# A nanobody against a Paenibacillus YmaF family protein

A tyrosine stands on a strand of our target, a YmaF family protein from Paenibacillus, offering both an aromatic ring and a backbone that can hydrogen-bond. All structures and outcomes here are computed predictions, not measurements.

The target sequence: MFATNCQAHAHAFYGSTSINLGHRHNVRFFTYPVNGGPSDCHFHRFQGITYTQDQHFHRFNGYTGPPVYLPDGSHFHWVDDVVDDEPFEFRGQYYITVTGIPRHRHSFQGRTGPPLGYEPPSW

The starting nanobody: EVQLAESGGGLVEPGGSLRLSCAASGRITSKSPMGWGRQAPGKQRELVATIFKGNVTYYVDSVKGRFTISRDNAKNTVYLQMNSLKPEDTAVYYCNAVPDPDWGDFEDSWGQGTQVTVSS

Numbering runs sequentially along each chain, not by an antibody scheme. That tyrosine is the target's Tyr63. Each step mutates the nanobody and is compared with the baseline, the best design so far.

## Around the central aromatic patch

Q: What happens when we change lysine 31 to glycine and tyrosine 58 to serine?

A: Predicted affinity falls. In CDR1, Lys31 forms a salt bridge with target Asp81. In CDR2, Tyr58 hydrogen-bonds to the target backbone at Ser39 and Asp40 and rests against Cys41 and Pro66. The variant cannot be placed reliably, and either shortened side chain could be responsible.

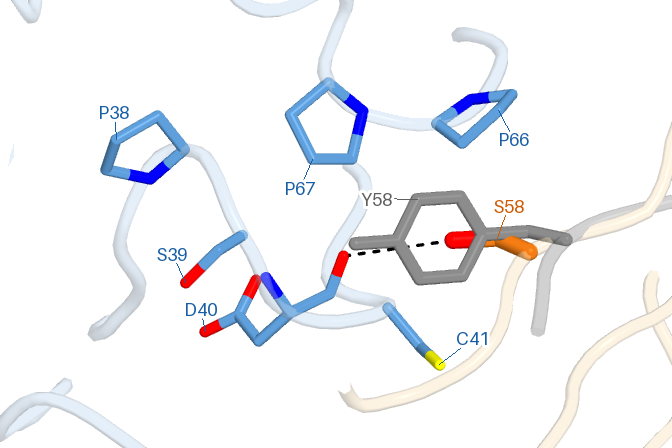
Tyrosine 58 to serine near target Ser39, Asp40, Cys41 and Pro66, with the old side chain gray, the new one orange and the target's residues blue. The close-ups each come from a single predicted structure, whose polar contacts are dashed; the description keeps to bonds found in a majority of the models.

Q: What about proline 101 to alanine, in CDR3?

A: The modelled interaction gets weaker. Pro101 lies along target Asn61, Gly62 and Tyr63, whereas the alanine variant has no dependable placement. The ring probably supplies both contact surface and loop stiffness.

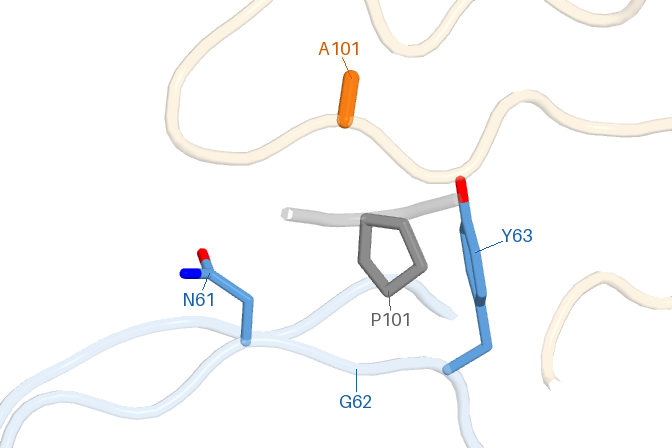
Proline 101 to alanine, laid onto the earlier pose beside target Asn61, Gly62 and Tyr63.

Q: How does proline 33 to leucine fare in CDR1?

A: Predicted affinity drops. Pro33 nestles against target Phe43 and Tyr63, and with leucine the binding arrangement becomes uncertain. Leucine is hydrophobic too, so proline's compact shape may be what suits these rings.

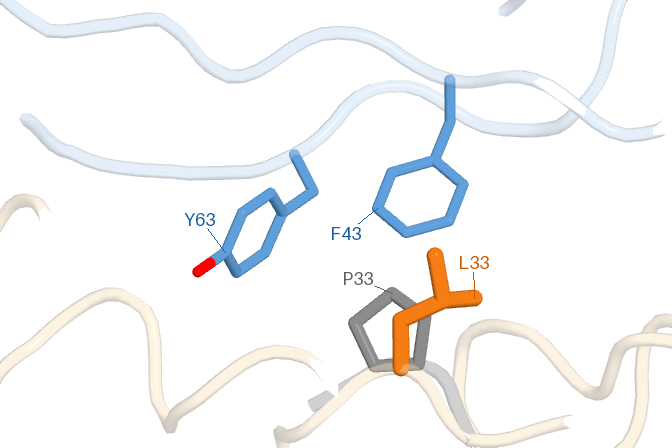
Proline 33 to leucine, laid onto the earlier pose beside target Phe43 and Tyr63.

## CDR3 and the target's Arg45

Q: Suppose we change phenylalanine 106 to tyrosine and aspartate 108 to glutamate?

A: The modelled interaction gets stronger, and both mutations enter the baseline. Tyr106 keeps phenylalanine's contact with target Arg45 and adds hydrogen bonds to Arg45 and Gln47. Asp108 has no steady partner, but the longer glutamate reaches target Gly37 and hydrogen-bonds to Ser39, side chain and backbone. The nanobody shifts, and its Tyr58 loses its bonds to the target backbone. Either mutation may drive the gain.

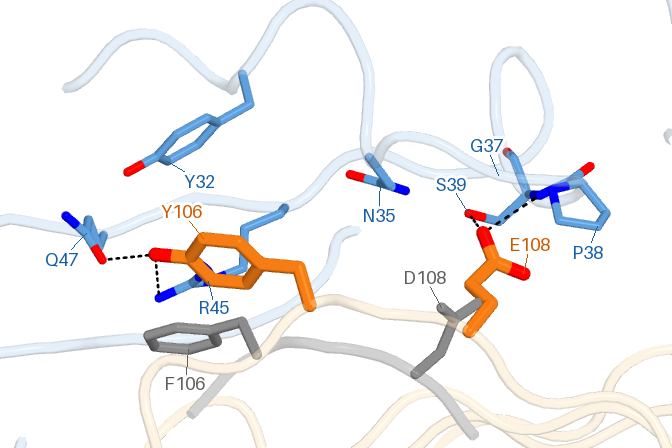
Phenylalanine 106 to tyrosine and aspartate 108 to glutamate, near target Gly37, Ser39, Arg45 and Gln47.

Q: And if we then take tyrosine 106 to glutamate and glutamate 108 to asparagine?

A: Predicted affinity falls steeply, and no trustworthy complex emerges. Glutamate might seem a natural partner for target Arg45, but the pair of mutations removes both the ring against that arginine and the longer reach to Ser39.

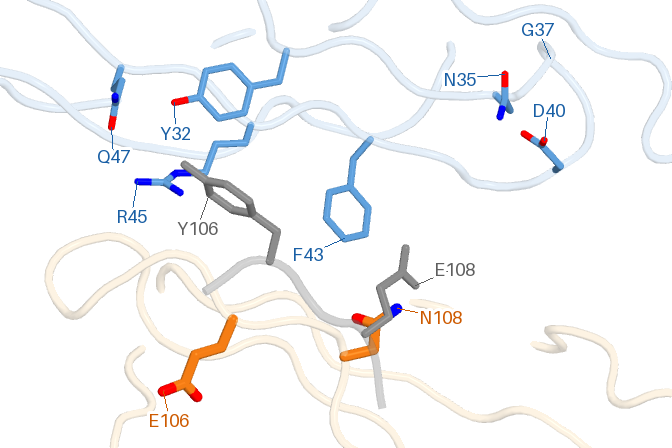
Tyrosine 106 to glutamate and glutamate 108 to asparagine, near target Gly37, Arg45 and Gln47.

## CDR2 and the acidic edge

Q: What does lysine 53 to arginine do?

A: It raises predicted affinity, so we keep it. Lysine's salt bridge with target Asp81 gives way to a hydrogen bond with the Asp80 backbone, and nanobody Tyr58 regains its bond to target Ser39. Arginine's broad charged tip may suit this acidic edge better.

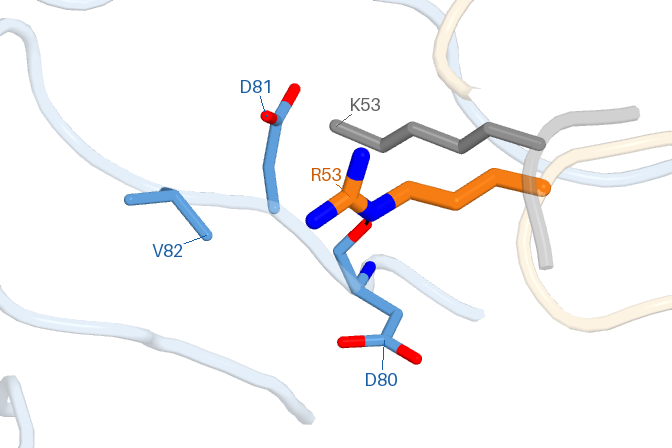
Lysine 53 to arginine beside target Asp80, Asp81 and Val82.

Q: Where do tyrosine 58 to arginine and proline 101 to valine take us?

A: To a much weaker modelled interaction, with no reliable docking. Gone are the tyrosine that meets target Ser39, Asp40 and Cys41 and the proline along Asn61 to Tyr63. Replacing that proline alone has already proved costly, so we cannot single out the arginine.

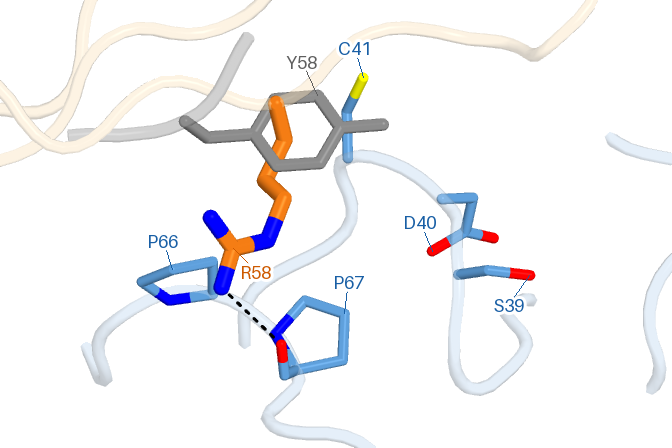
Tyrosine 58 to arginine near target Ser39, Asp40 and Cys41.

Q: What follows from arginine 53 to tyrosine?

A: Predicted affinity falls. The ring lies against target Asp80, Asp81 and Val82, and nanobody Lys31 gains a bond to the Val82 backbone, but arginine's hydrogen bond disappears. Positive charge seems more useful here than added surface.

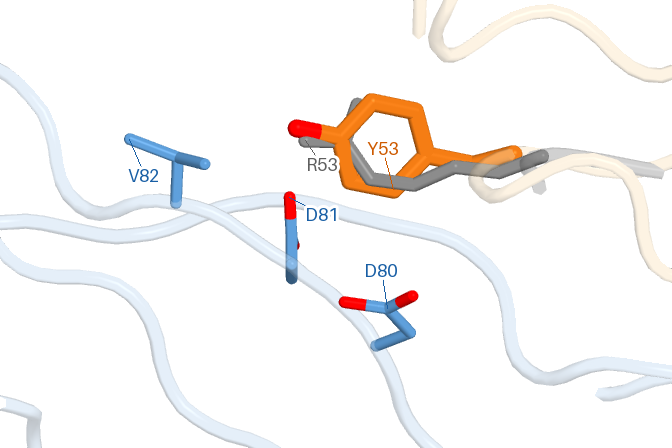
Arginine 53 to tyrosine beside target Asp80, Asp81 and Val82.

## The CDR3 loop and the aromatic patch

Q: What if we change aspartate 100 to glutamine and aspartate 102 to threonine?

A: Predicted affinity rises, and the pair joins the baseline. Asp100 has no lasting contact, and Asp102 only grazes target Asn61. Their replacements also touch lightly, Gln100 at target Tyr63 and Thr102 at Arg45, Gln47 and Asn61.

The nanobody repositions, however. Its Leu47 meets target Phe2 and His42, and its Thr50 hydrogen-bonds to His42, while its Phe52 and Tyr58 leave target Cys41 and the Tyr58 bond to Ser39 breaks. Shedding negative charge may permit this new fit.

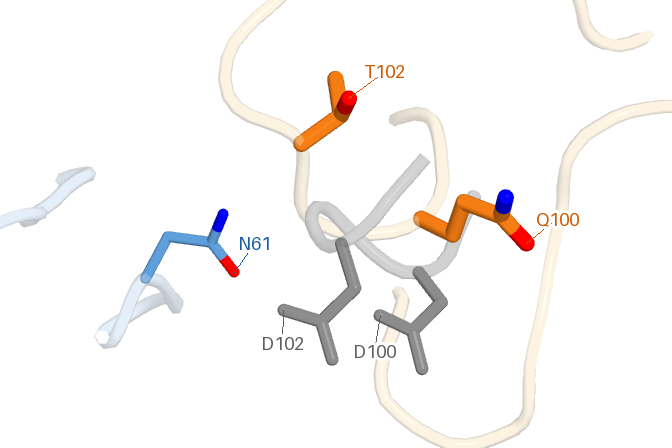
Aspartate 100 to glutamine and aspartate 102 to threonine near target Asn61.

Q: What comes of phenylalanine 52 to tyrosine, in CDR2?

A: The modelled interaction gets far weaker. Phe52 fits against target Phe43, Gly65 and Pro66, while tyrosine keeps only Gly65, and nanobody Thr50 loses its bond to target His42. This largely nonpolar spot apparently accommodates a hydroxyl poorly.

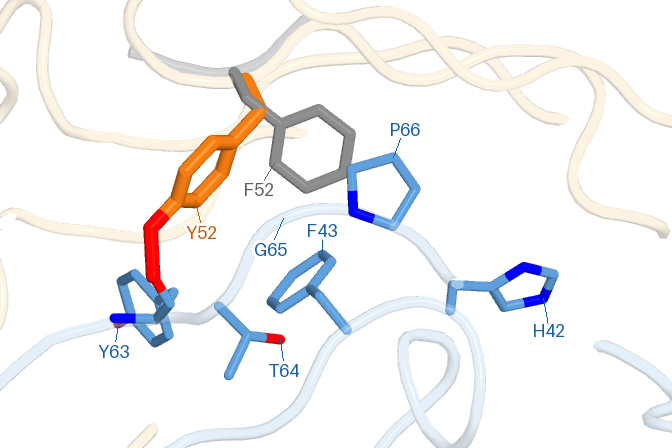
Phenylalanine 52 to tyrosine among target His42, Phe43, Gly65 and Pro66.

Q: And valine 98 to alanine?

A: Predicted affinity rises, and alanine is carried forward. Both side chains touch target Phe43 and Tyr63, so the local contacts do not explain the gain. Nanobody Glu108 no longer sits close to the like-charged target Asp40, which may help.

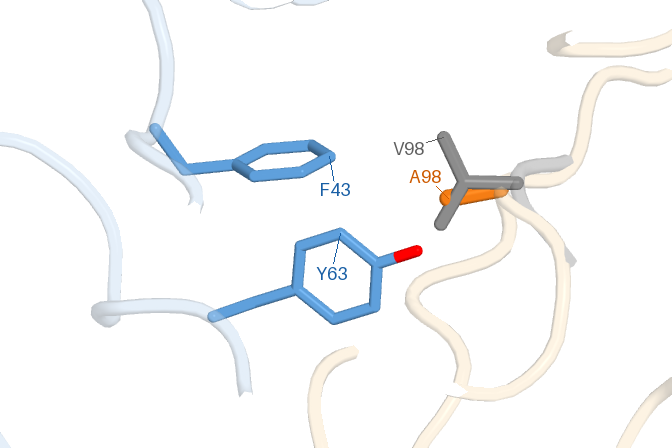
Valine 98 to alanine against target Phe43 and Tyr63.

Q: Next door, what is the effect of proline 99 to leucine?

A: The modelled interaction weakens sharply. The backbone hydrogen bond to target Tyr63 survives, but nanobody Trp103 loses target Gly48, and Glu108 loses target Gly37. Proline probably shapes the loop for these other contacts.

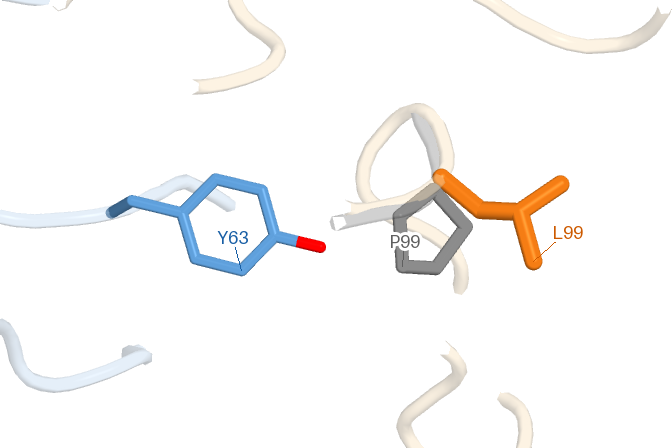
Proline 99 to leucine beside target Tyr63.

## The nanobody's aromatic side chains

Q: How do phenylalanine 52 to methionine and tyrosine 106 to glutamine perform?

A: Predicted affinity falls a long way. Methionine keeps target Phe43, Gly65 and Pro66 but loses His42, which Phe52 touches in this baseline. Glutamine keeps target Arg45 but loses tyrosine's contacts with Asn35 and Tyr63. Nanobody Thr50 also leaves His42, and Arg53 loses the salt bridge it now has with target Asp81. Flexible chains seem poor substitutes for rings, though we cannot divide the blame.

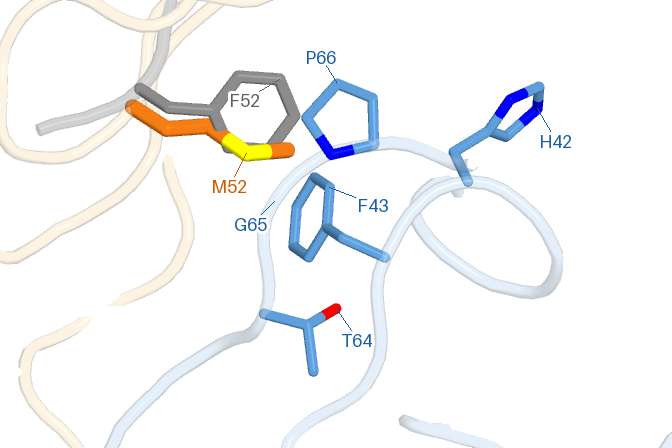
Phenylalanine 52 to methionine among target His42, Phe43, Gly65 and Pro66.

Q: What about phenylalanine 52 to tyrosine together with tyrosine 106 to lysine?

A: The modelled interaction is much weaker. Tyr52 abandons phenylalanine's partners to lie against target Tyr63 and hydrogen-bond to its backbone, while Lys106 retains only the like-charged target Arg45. Nanobody Thr50 loses target His42, and Ala98 loses Phe43. Tyr52 alone is costly on an earlier baseline, so lysine's share is unclear.

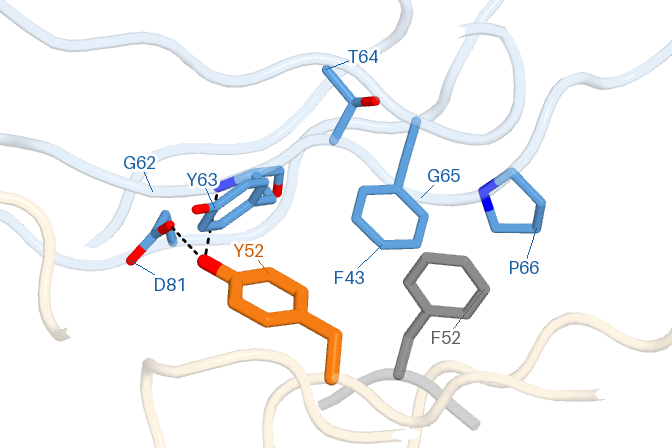
Phenylalanine 52 to tyrosine near target Phe43, Tyr63, Gly65 and Pro66.

Q: Suppose we try tyrosine 106 to phenylalanine and glutamate 108 to serine?

A: Predicted affinity plunges. Phenylalanine holds target Arg45 but not Asn35 or Tyr63, and serine loses glutamate's hold on Gly37 to Ser39. The nanobody moves, its Leu47 and Thr50 leaving target His42, and new contacts by its Tyr58 and Thr102 do not compensate. The hydroxyl, glutamate's reach or both may anchor the fit.

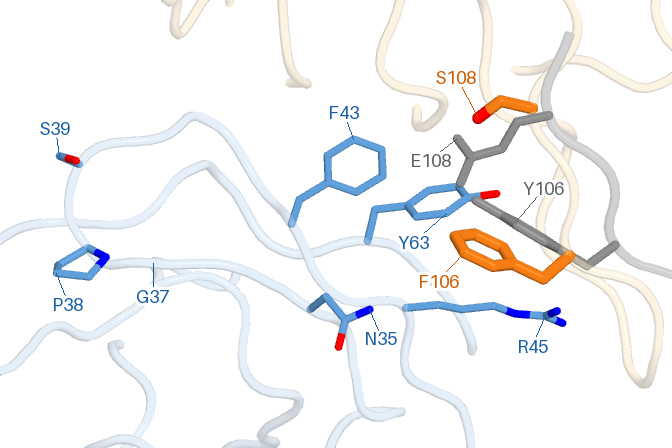
Tyrosine 106 to phenylalanine and glutamate 108 to serine, near target Asn35, Ser39, Arg45 and Tyr63.

Q: What happens with phenylalanine 52 to isoleucine and tryptophan 103 to valine?

A: The modelled interaction becomes far weaker, and the placement is unresolved. Phe52 spans target His42, Phe43, Gly65 and Pro66, while Trp103 covers Gln47, Gly48 and Arg59. Smaller branched side chains probably cannot replace these flat surfaces, although neither mutation is tested alone.

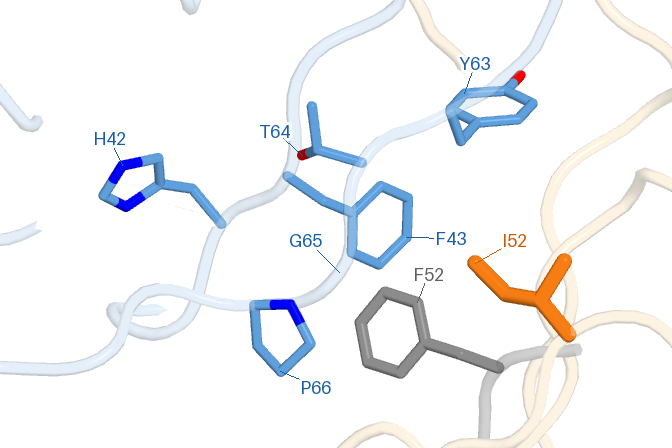
Phenylalanine 52 to isoleucine near target His42, Phe43, Gly65 and Pro66.

## The whole interface

The best design is the baseline set by valine 98 to alanine, which also carries Arg53, Gln100, Thr102, Tyr106 and Glu108. Its interface is confidently modelled, and its predicted affinity is far above that of the start.

Its sequence: EVQLAESGGGLVEPGGSLRLSCAASGRITSKSPMGWGRQAPGKQRELVATIFRGNVTYYVDSVKGRFTISRDNAKNTVYLQMNSLKPEDTAVYYCNAAPQPTWGDYEESWGQGTQVTVSS

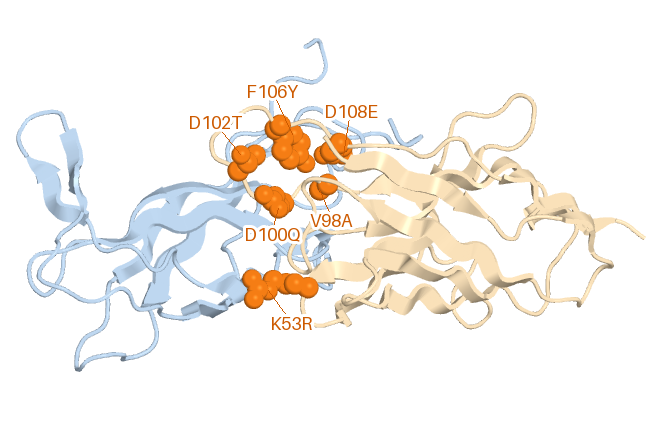
The final complex, with the target pale blue, the nanobody pale orange and side chains that differ from the start as orange spheres.

Around the target's Phe43 and Tyr63, the predictions favor compact nanobody residues: prolines at 33, 99 and 101, and alanine at 98. They favor phenylalanine at 52 beside target His42 and Pro66, and arginine at 53 facing the acidic edge.

On evidence from paired mutations, they also favor tyrosine at 106 against target Arg45, glutamate at 108 reaching Ser39, and neutral polar residues at 100 and 102. Nanobody Lys31, Tyr58 and Trp103 look worth keeping, though none is changed alone. The changes to avoid are replacing those prolines, adding a hydroxyl at 52, swapping the charge at 53 for a ring, and trading the interface's aromatic rings for flexible or branched chains.